# Nanobody substitutions against an FCB group anti-sigma factor antagonist

Target, an anti-sigma factor antagonist from the FCB group (possibly one domain): MEIKEHKEGNIIILEPNGRLDTNTSDEFEAKLVGLTDEEELRLVIDLIHVDYISSAGLRVLLMAAKKLKIMNGSIVLCSMSNHIKEVFDIAGFTPIFSIEHSRDKAIESLR

Starting nanobody, numbered sequentially along the chain: DVQLVESGGGLVQPGGSLRLSCAASESDFKYRSMAWYRQGPGEQRELVAVIFRKGRTVYADSVKGRFTISRDNAKNMVYLLMSNLRPEDTAVYYCNRGFNGPWGQGTQVTVSS

Computed backbone of the complex, before any changes:
Amino acid sequence: MEIKEHKEGNIIILEPNGRLDTNTSDEFEAKLVGLTDEEELRLVIDLIHVDYISSAGLRVLLMAAKKLKIMNGSIVLCSMSNHIKEVFDIAGFTPIFSIEHSRDKAIESLR
Amino acid sequence: DVQLVESGGGLVQPGGSLRLSCAASESDFKYRSMAWYRQGPGEQRELVAVIFRKGRTVYADSVKGRFTISRDNAKNMVYLLMSNLRPEDTAVYYCNRGFNGPWGQGTQVTVSS
Repeated sequence: MEIKEHKEGNIIILEPNGRLDTNTSDEFEAKLVGLTDEEELRLVIDLIHVDYISSAGLRVLLMAAKKLKIMNGSIVLCSMSNHIKEVFDIAGFTPIFSIEHSRDKAIESLR
Repeated sequence: DVQLVESGGGLVQPGGSLRLSCAASESDFKYRSMAWYRQGPGEQRELVAVIFRKGRTVYADSVKGRFTISRDNAKNMVYLLMSNLRPEDTAVYYCNRGFNGPWGQGTQVTVSS
């Protein structure tokens, strides 16, 4: 999967494209681990181009949020389609994550 | 395959101390953050401590002030010095560099009077 990366001050914005599923979640996790190795701990995950998230993808995001919290970092999700929001709601994950409507709001929430 | 081998666990009384060791087989060890996790009976695995590649450390609130994570880059080793152990520290302890495994066998720590 293609993952566009942008830095805004001390915030890293990741924009994965396509599906976050069993076939792509290891690559996405490896990207997140690499960022934490560099102590880039303030992350925005822009889901504007994500059309599917599996249980494997949700688990990567959940584990990243838990680890970042202990490392005194943050992860904010944004730009979810209604379909993706429904997946989070059904899984019971919506109250666990910081979720904003847009990339700009996600960045603002970390400032 | 990444190979991480945990050791140093055992049976200890409350208030006691143990030092856990994690041997890594990769030459790139010095470029990685490393972490200790633990899993108690019937519990989910939880993050205990992280040491970043440059040496900064962070701890879960439940172990702050009692546990110390350290690393020896020349030997590709990560350590967890556990002091003032409590029964609730009873768990299998794992080292890892990722979020989600792969996991080794771990090392059992049992704190019991």

All structures and binding outcomes here are model predictions, and none is a measurement.

## Ser33His + Arg53His + Val58Phe

In the starting nanobody, the first parent, CDR1 Ser33 hydrogen-bonds to target Asp37. In CDR2, Arg53 forms a salt bridge with target Glu38, and Val58 rests against target Ile70 and Met71. The variant shows a large predicted loss and has no reliable binding pose. Crowding by the new rings and removal of a positive charge are both plausible causes.

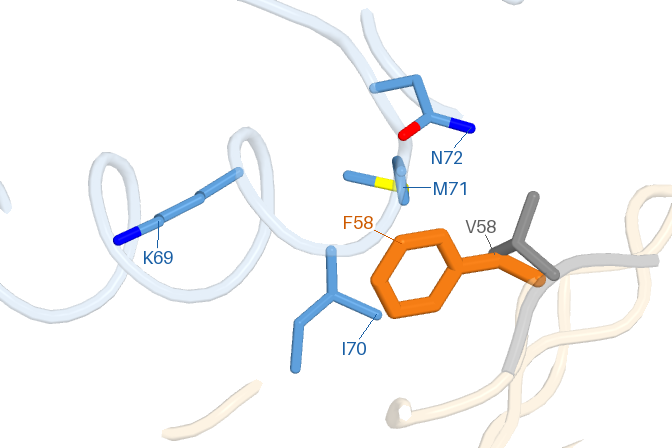
Val58Phe overlaid on the parent's pose near target Ile70 and Met71, with the old side chain gray, the new one orange and target residues blue. In every panel, a dashed line is a polar contact in that particular model; a bond that most other predictions lack is treated as absent in the text.

## Ser33Ala + Gly101Lys

Ser33 bonds to target Asp37 through both backbone and side chain, while CDR3 Gly101 has no lasting contact. A predicted loss results. Ala33 retains only the backbone bond, and Lys101 pairs with target Asp26. In this setting, the new salt bridge may not make up for the missing hydroxyl.

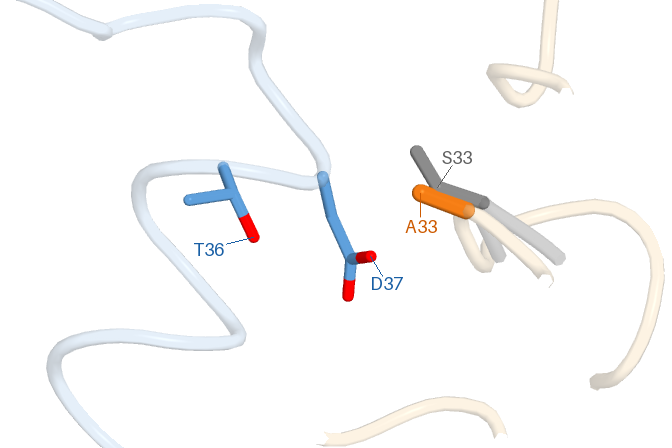
Ser33Ala beside target Thr36 and Asp37.

## Val58Ala + Gly101Lys

Val58 lies against target Ile70 and Met71, and Gly101 has no regular partner. The prediction is essentially unchanged, so the parent stays. Ala58 only grazes those residues, and Lys101 finds no stable contact. Framework Tyr37 now meets target Lys67, while nanobody Asn100 loses its backbone bond to target Glu29, changes that may offset each other.

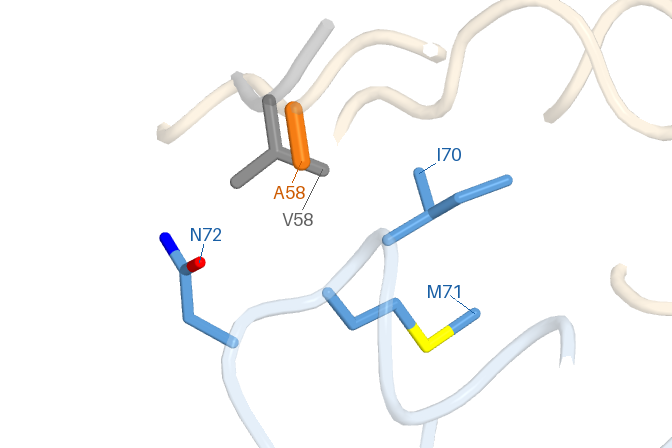
Val58Ala near target Ile70, Met71 and Asn72.

## Arg56Tyr + Asn100Ser

CDR2 Arg56 forms a salt bridge with target Glu39, and the backbone of CDR3 Asn100 bonds to target Glu29. The predicted loss is large, with no dependable pose. Serine could in principle keep a backbone bond, whereas tyrosine cannot replace the charge, making position 56 the likelier but unproven cause.

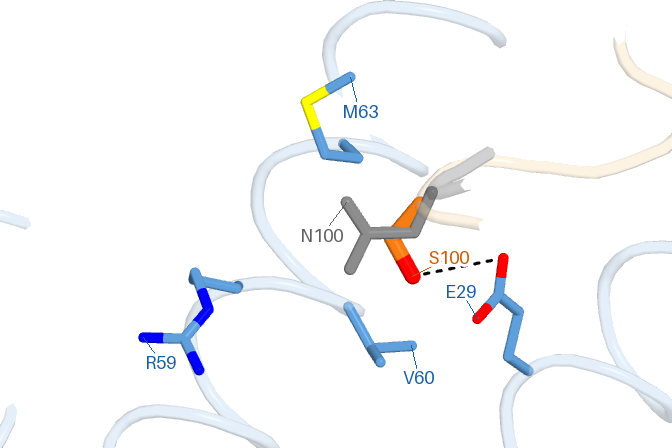
Asn100Ser near target Glu29, Arg59, Val60 and Met63.

## Phe99Val + Asn100Met

CDR3 Phe99 nestles among target Glu29, Leu32, Val33, Met63, Ala64 and Lys67, and both replaced residues make backbone bonds to target Glu29. This pair gives a predicted loss. The bonds survive, and Met100 contacts target Glu29, Arg59, Val60 and Met63, but Val99 no longer reaches target Leu32, Val33 or Ala64. Valine is probably too short for this hydrophobic patch.

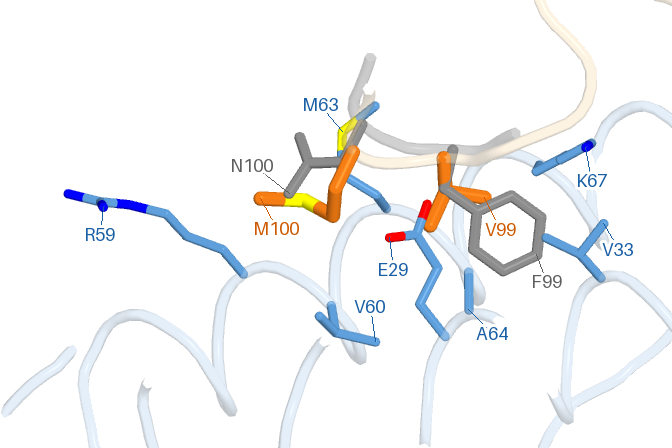
Phe99Val + Asn100Met among target Glu29, Val33, Arg59, Met63 and Lys67.

## Phe52Lys + Tyr59Leu + Phe99Lys

CDR2 Phe52 sits against target Glu39, Leu41 and Met71, Tyr59 brushes target Ile70, and Phe99 covers the patch around target Leu32 and Ala64. A large predicted loss follows, and the model cannot place the nanobody with confidence. Both lysines bring charge to largely nonpolar sites, where shedding water is likely to be costly.

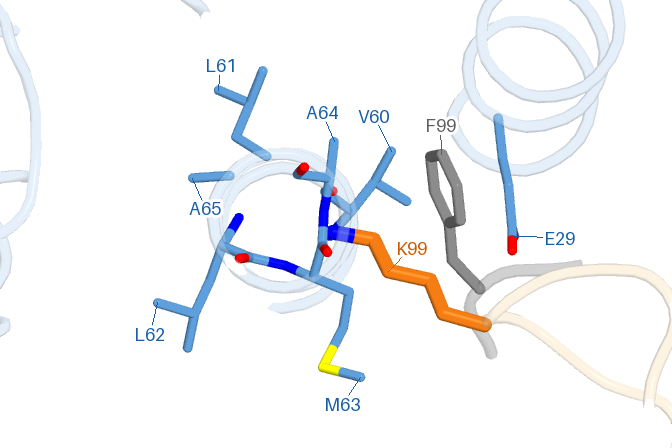
Phe99Lys overlaid on the parent's pose near target Glu29, Met63 and Ala64.

## Arg53Tyr + Arg56Thr + Asn100Tyr

The two arginines pair with target Glu38 and Glu39, and Asn100 makes its backbone bond to target Glu29. The outcome is a predicted loss. Tyr53 leans on target Asp37, Thr56 makes no consistent contact, and nanobody Phe52 leaves target Leu41. Tyr100 keeps the backbone bond and adds packing and a hydrogen bond with target Arg59, apparently too little to replace both salt bridges.

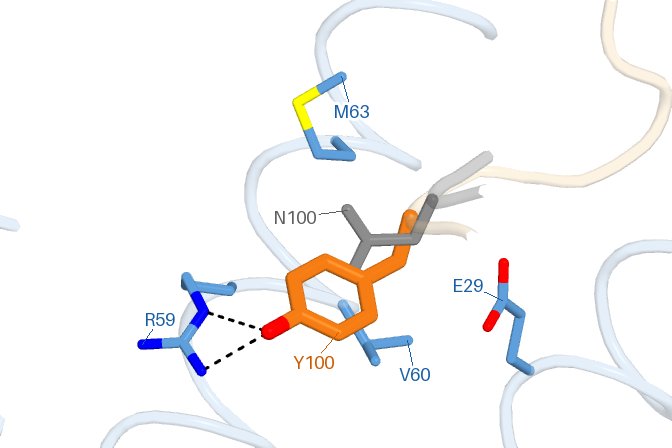
Asn100Tyr near target Glu29, Arg59, Val60 and Met63.

## Tyr31Leu + Val58Ile

CDR1 Tyr31 makes only glancing contact with target Asp37, while Val58 touches target Ile70 and Met71. Together the substitutions bring a predicted loss. Leu31 remains peripheral, Ile58 keeps only target Met71, and framework Leu47 parts from target Lys67. The extra bulk at 58 may displace this face of the nanobody.

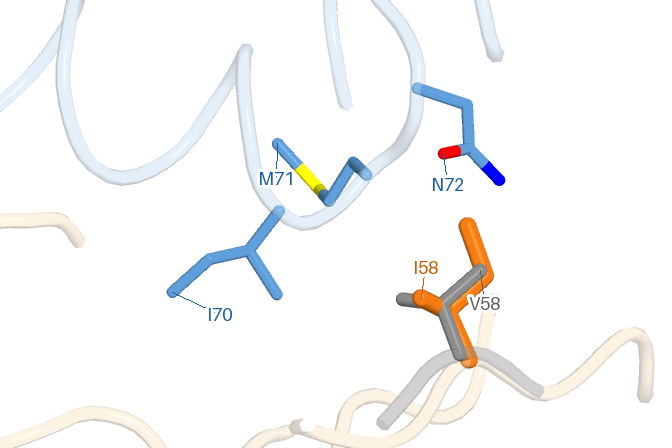
Val58Ile near target Ile70, Met71 and Asn72.

## Ser33Thr + Gly98Ala + Phe99Asp

Ser33 bonds to target Asp37, CDR3 Gly98 skims target Glu29, Val33 and Lys67, and Phe99 occupies the hydrophobic patch. The variant suffers a large predicted loss and yields no trustworthy pose. Asp99 is the chief suspect, since it puts a negative charge on nonpolar surface near target Glu29, although the other substitutions may contribute.

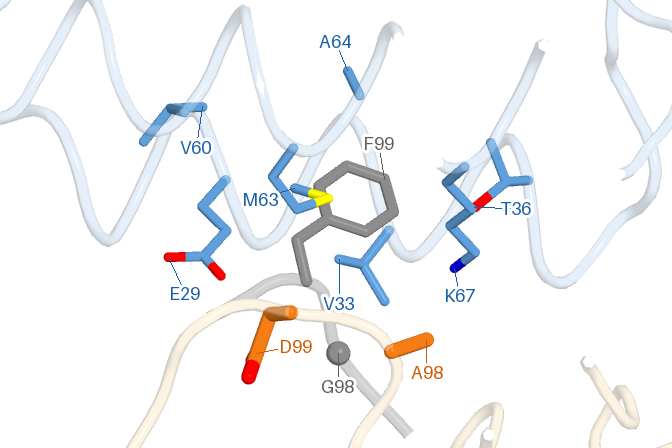
Gly98Ala + Phe99Asp near target Glu29, Val33, Thr36, Met63 and Lys67.

## Phe99Leu

Phe99 spans the patch from target Glu29 to Lys67. With leucine there is no appreciable predicted gain or loss, and the parent is retained. Leu99 gives up target Glu29 and Met63 but keeps target Leu32, Val33, Ala64 and Lys67. Hydrophobic reach therefore seems to matter more here than aromaticity.

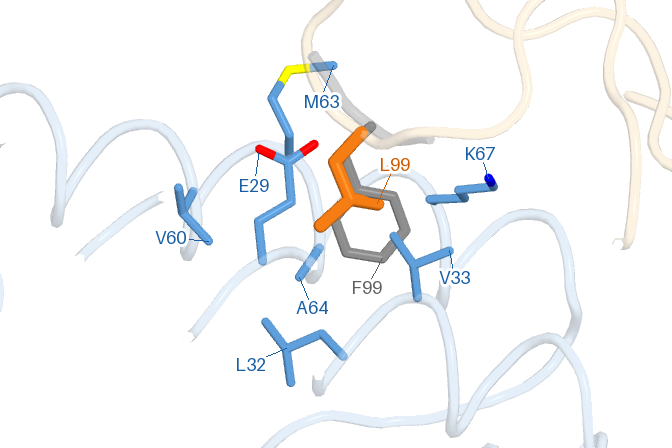
Phe99Leu among target Glu29, Leu32, Val33, Met63, Ala64 and Lys67.

## Val58Ala + Gly98Pro + Gly101Lys

Val58 contacts target Ile70 and Met71, Gly98 lightly touches target Glu29, Val33 and Lys67, and Gly101 lacks a partner. The combination produces a predicted gain and becomes the parent.

Ala58 rests on target Met71, Pro98 on target Thr36, and Lys101 pairs with target Glu29, to which Asn100 loses its backbone bond. Nanobody Phe52 also reaches target Thr36, Arg56 bonds to the target Met71 backbone, and Arg97 forms a salt bridge with target Asp37. Because Val58Ala + Gly101Lys alone was neutral, proline makes the difference in this background, perhaps by stiffening CDR3 in a favorable shape.

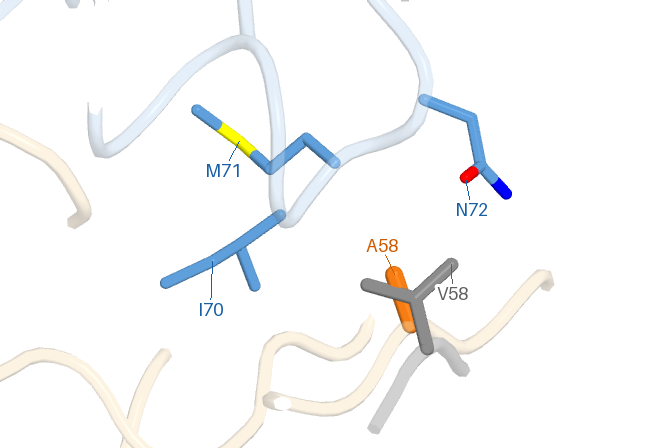
Val58Ala beside target Ile70, Met71 and Asn72.

## Phe52Ile + Ala58Leu + Pro98Ala

Phe52 now touches target Thr36, Glu39, Leu41 and Met71, with Ala58 on target Met71 and Pro98 on target Thr36. Replacing all three causes a large predicted loss and leaves the pose uncertain. Removal of the flat ring, crowding at 58 and a looser CDR3 could each contribute.

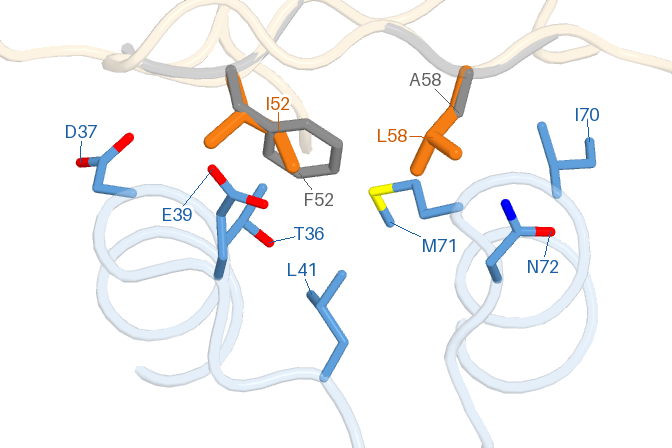
Phe52Ile + Ala58Leu overlaid on the parent's pose near target Thr36, Glu39, Leu41, Ile70 and Met71.

## Phe52Asp

The Phe52 ring lies among target Thr36, Glu39, Leu41 and Met71. This substitution alone gives a large predicted loss, without a credible pose. Aspartate presumably forfeits the hydrophobic packing and is repelled by target Glu39.

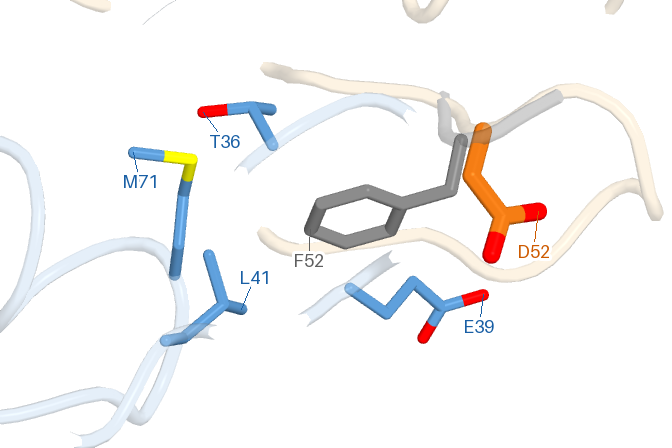
Phe52Asp overlaid on the parent's pose near target Thr36, Glu39, Leu41 and Met71.

## Tyr31Lys

Tyr31 is at the edge of the interface, just brushing target Asp37. Lysine brings a predicted gain and is carried into the new parent. Lys31 is equally peripheral, though nanobody Ser33 now packs against target Thr36. The contacts explain little, but longer-range attraction to the acidic target stretch from Asp37 to Glu39 may help.

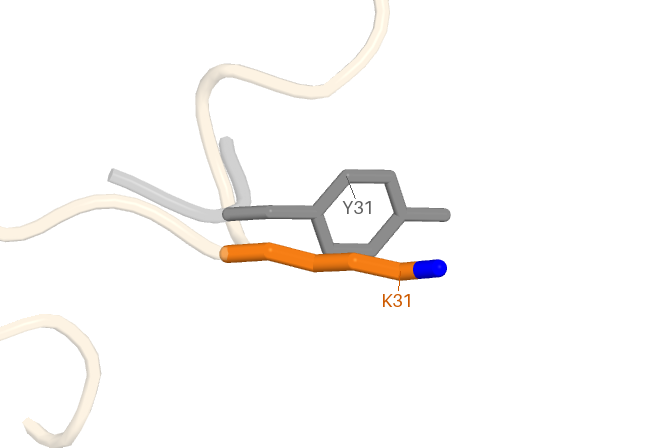
Tyr31Lys, with no target residue close enough to be drawn.

## Ser33Tyr + Ala58Met + Phe99Leu

Ser33 fits against target Thr36 and hydrogen-bonds to its backbone and to target Asp37. Ala58 touches target Met71, and Phe99 contacts target Leu32, Val33, Ala64, Lys67 and Met71. The model returns a large predicted loss and no convincing pose. Leu99 was tolerated in the starting design, so suspicion falls on the added bulk at 33 and 58.

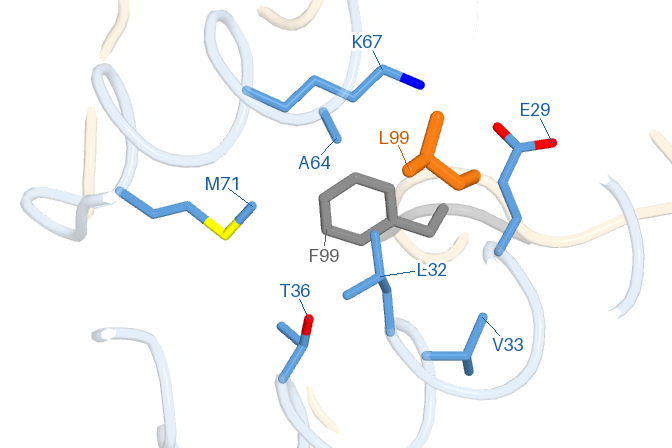
Phe99Leu overlaid on the parent's pose near target Leu32, Val33, Ala64, Lys67 and Met71.

## Ser33Ala + Asn100Gly

Ser33 engages target Thr36 and Asp37, while Asn100 now only grazes target Val33. The pair yields a predicted gain and is kept. Ala33 retains just the backbone bond to target Asp37, and Gly100 stays marginal. Nanobody Tyr37 gains target Lys67 and Phe99 gains target Thr36, while Phe52 leaves target Thr36 and Arg53 loses a bond to the target Asp37 backbone.

Ser33Ala earlier accompanied a loss, so its effect may depend on context, or glycine may supply the benefit by easing the CDR3 turn. The contacts do not settle this.

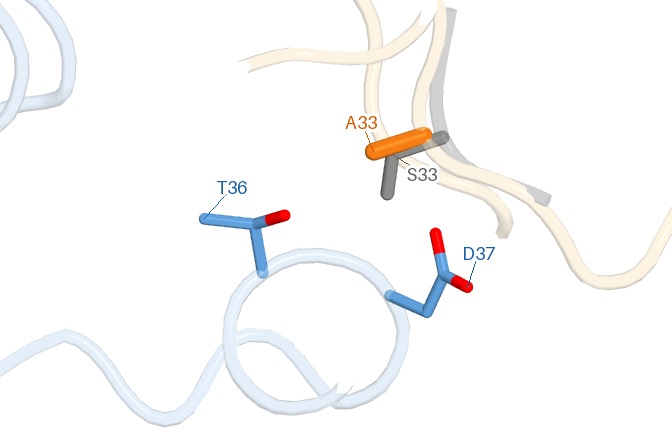
Ser33Ala near target Thr36 and Asp37.

## The resulting design and the target's preferences

The best design carries Tyr31Lys + Ser33Ala + Val58Ala + Gly98Pro + Asn100Gly + Gly101Lys. It shows a large predicted gain over the start, with a confidently modelled interface.

Final nanobody: DVQLVESGGGLVQPGGSLRLSCAASESDFKKRAMAWYRQGPGEQRELVAVIFRKGRTAYADSVKGRFTISRDNAKNMVYLLMSNLRPEDTAVYYCNRPFGKPWGQGTQVTVSS

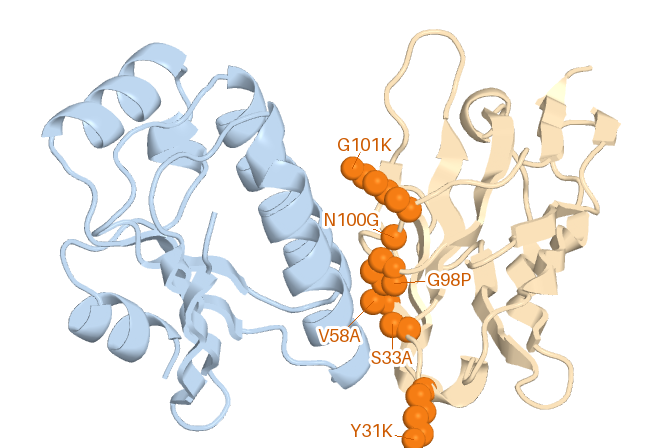
The final complex, with the target pale blue, the nanobody pale orange and side chains that differ from the start as orange spheres.

The predictions favor a hydrophobic center on the target's helices. Nanobody Phe99 covers target Leu32, Thr36, Ala64, Lys67 and Met71, and leucine serves comparably in the starting design. Phe52 covers target Glu39, Leu41 and Met71, and no variant replacing it holds a reliable pose. Nanobody Tyr37, Leu47, Val50, Ala58 and Ala60 complete the packing around target Lys67, Ile70 and Met71. In CDR3, proline is favored at 98 against target Thr36 and Met71, with glycine accepted at 100.

Around this center, the predictions favor positive side chains facing the target's acidic residues. Nanobody Arg32 and Arg97 pair with target Asp37, Arg53 with target Glu38, Arg56 with target Glu39, and Lys101 with target Asp26 and Glu29. Lysine is also preferred to tyrosine at peripheral position 31.

The predictions disfavor charge at nanobody positions 52 and 99, a residue as short as valine at 99, and removal of the CDR2 arginines. They also disfavor anything larger than serine at 33 or valine at 58. Apart from Phe52Asp, these cautions rest on combined substitutions, so the cost of each alone remains uncertain.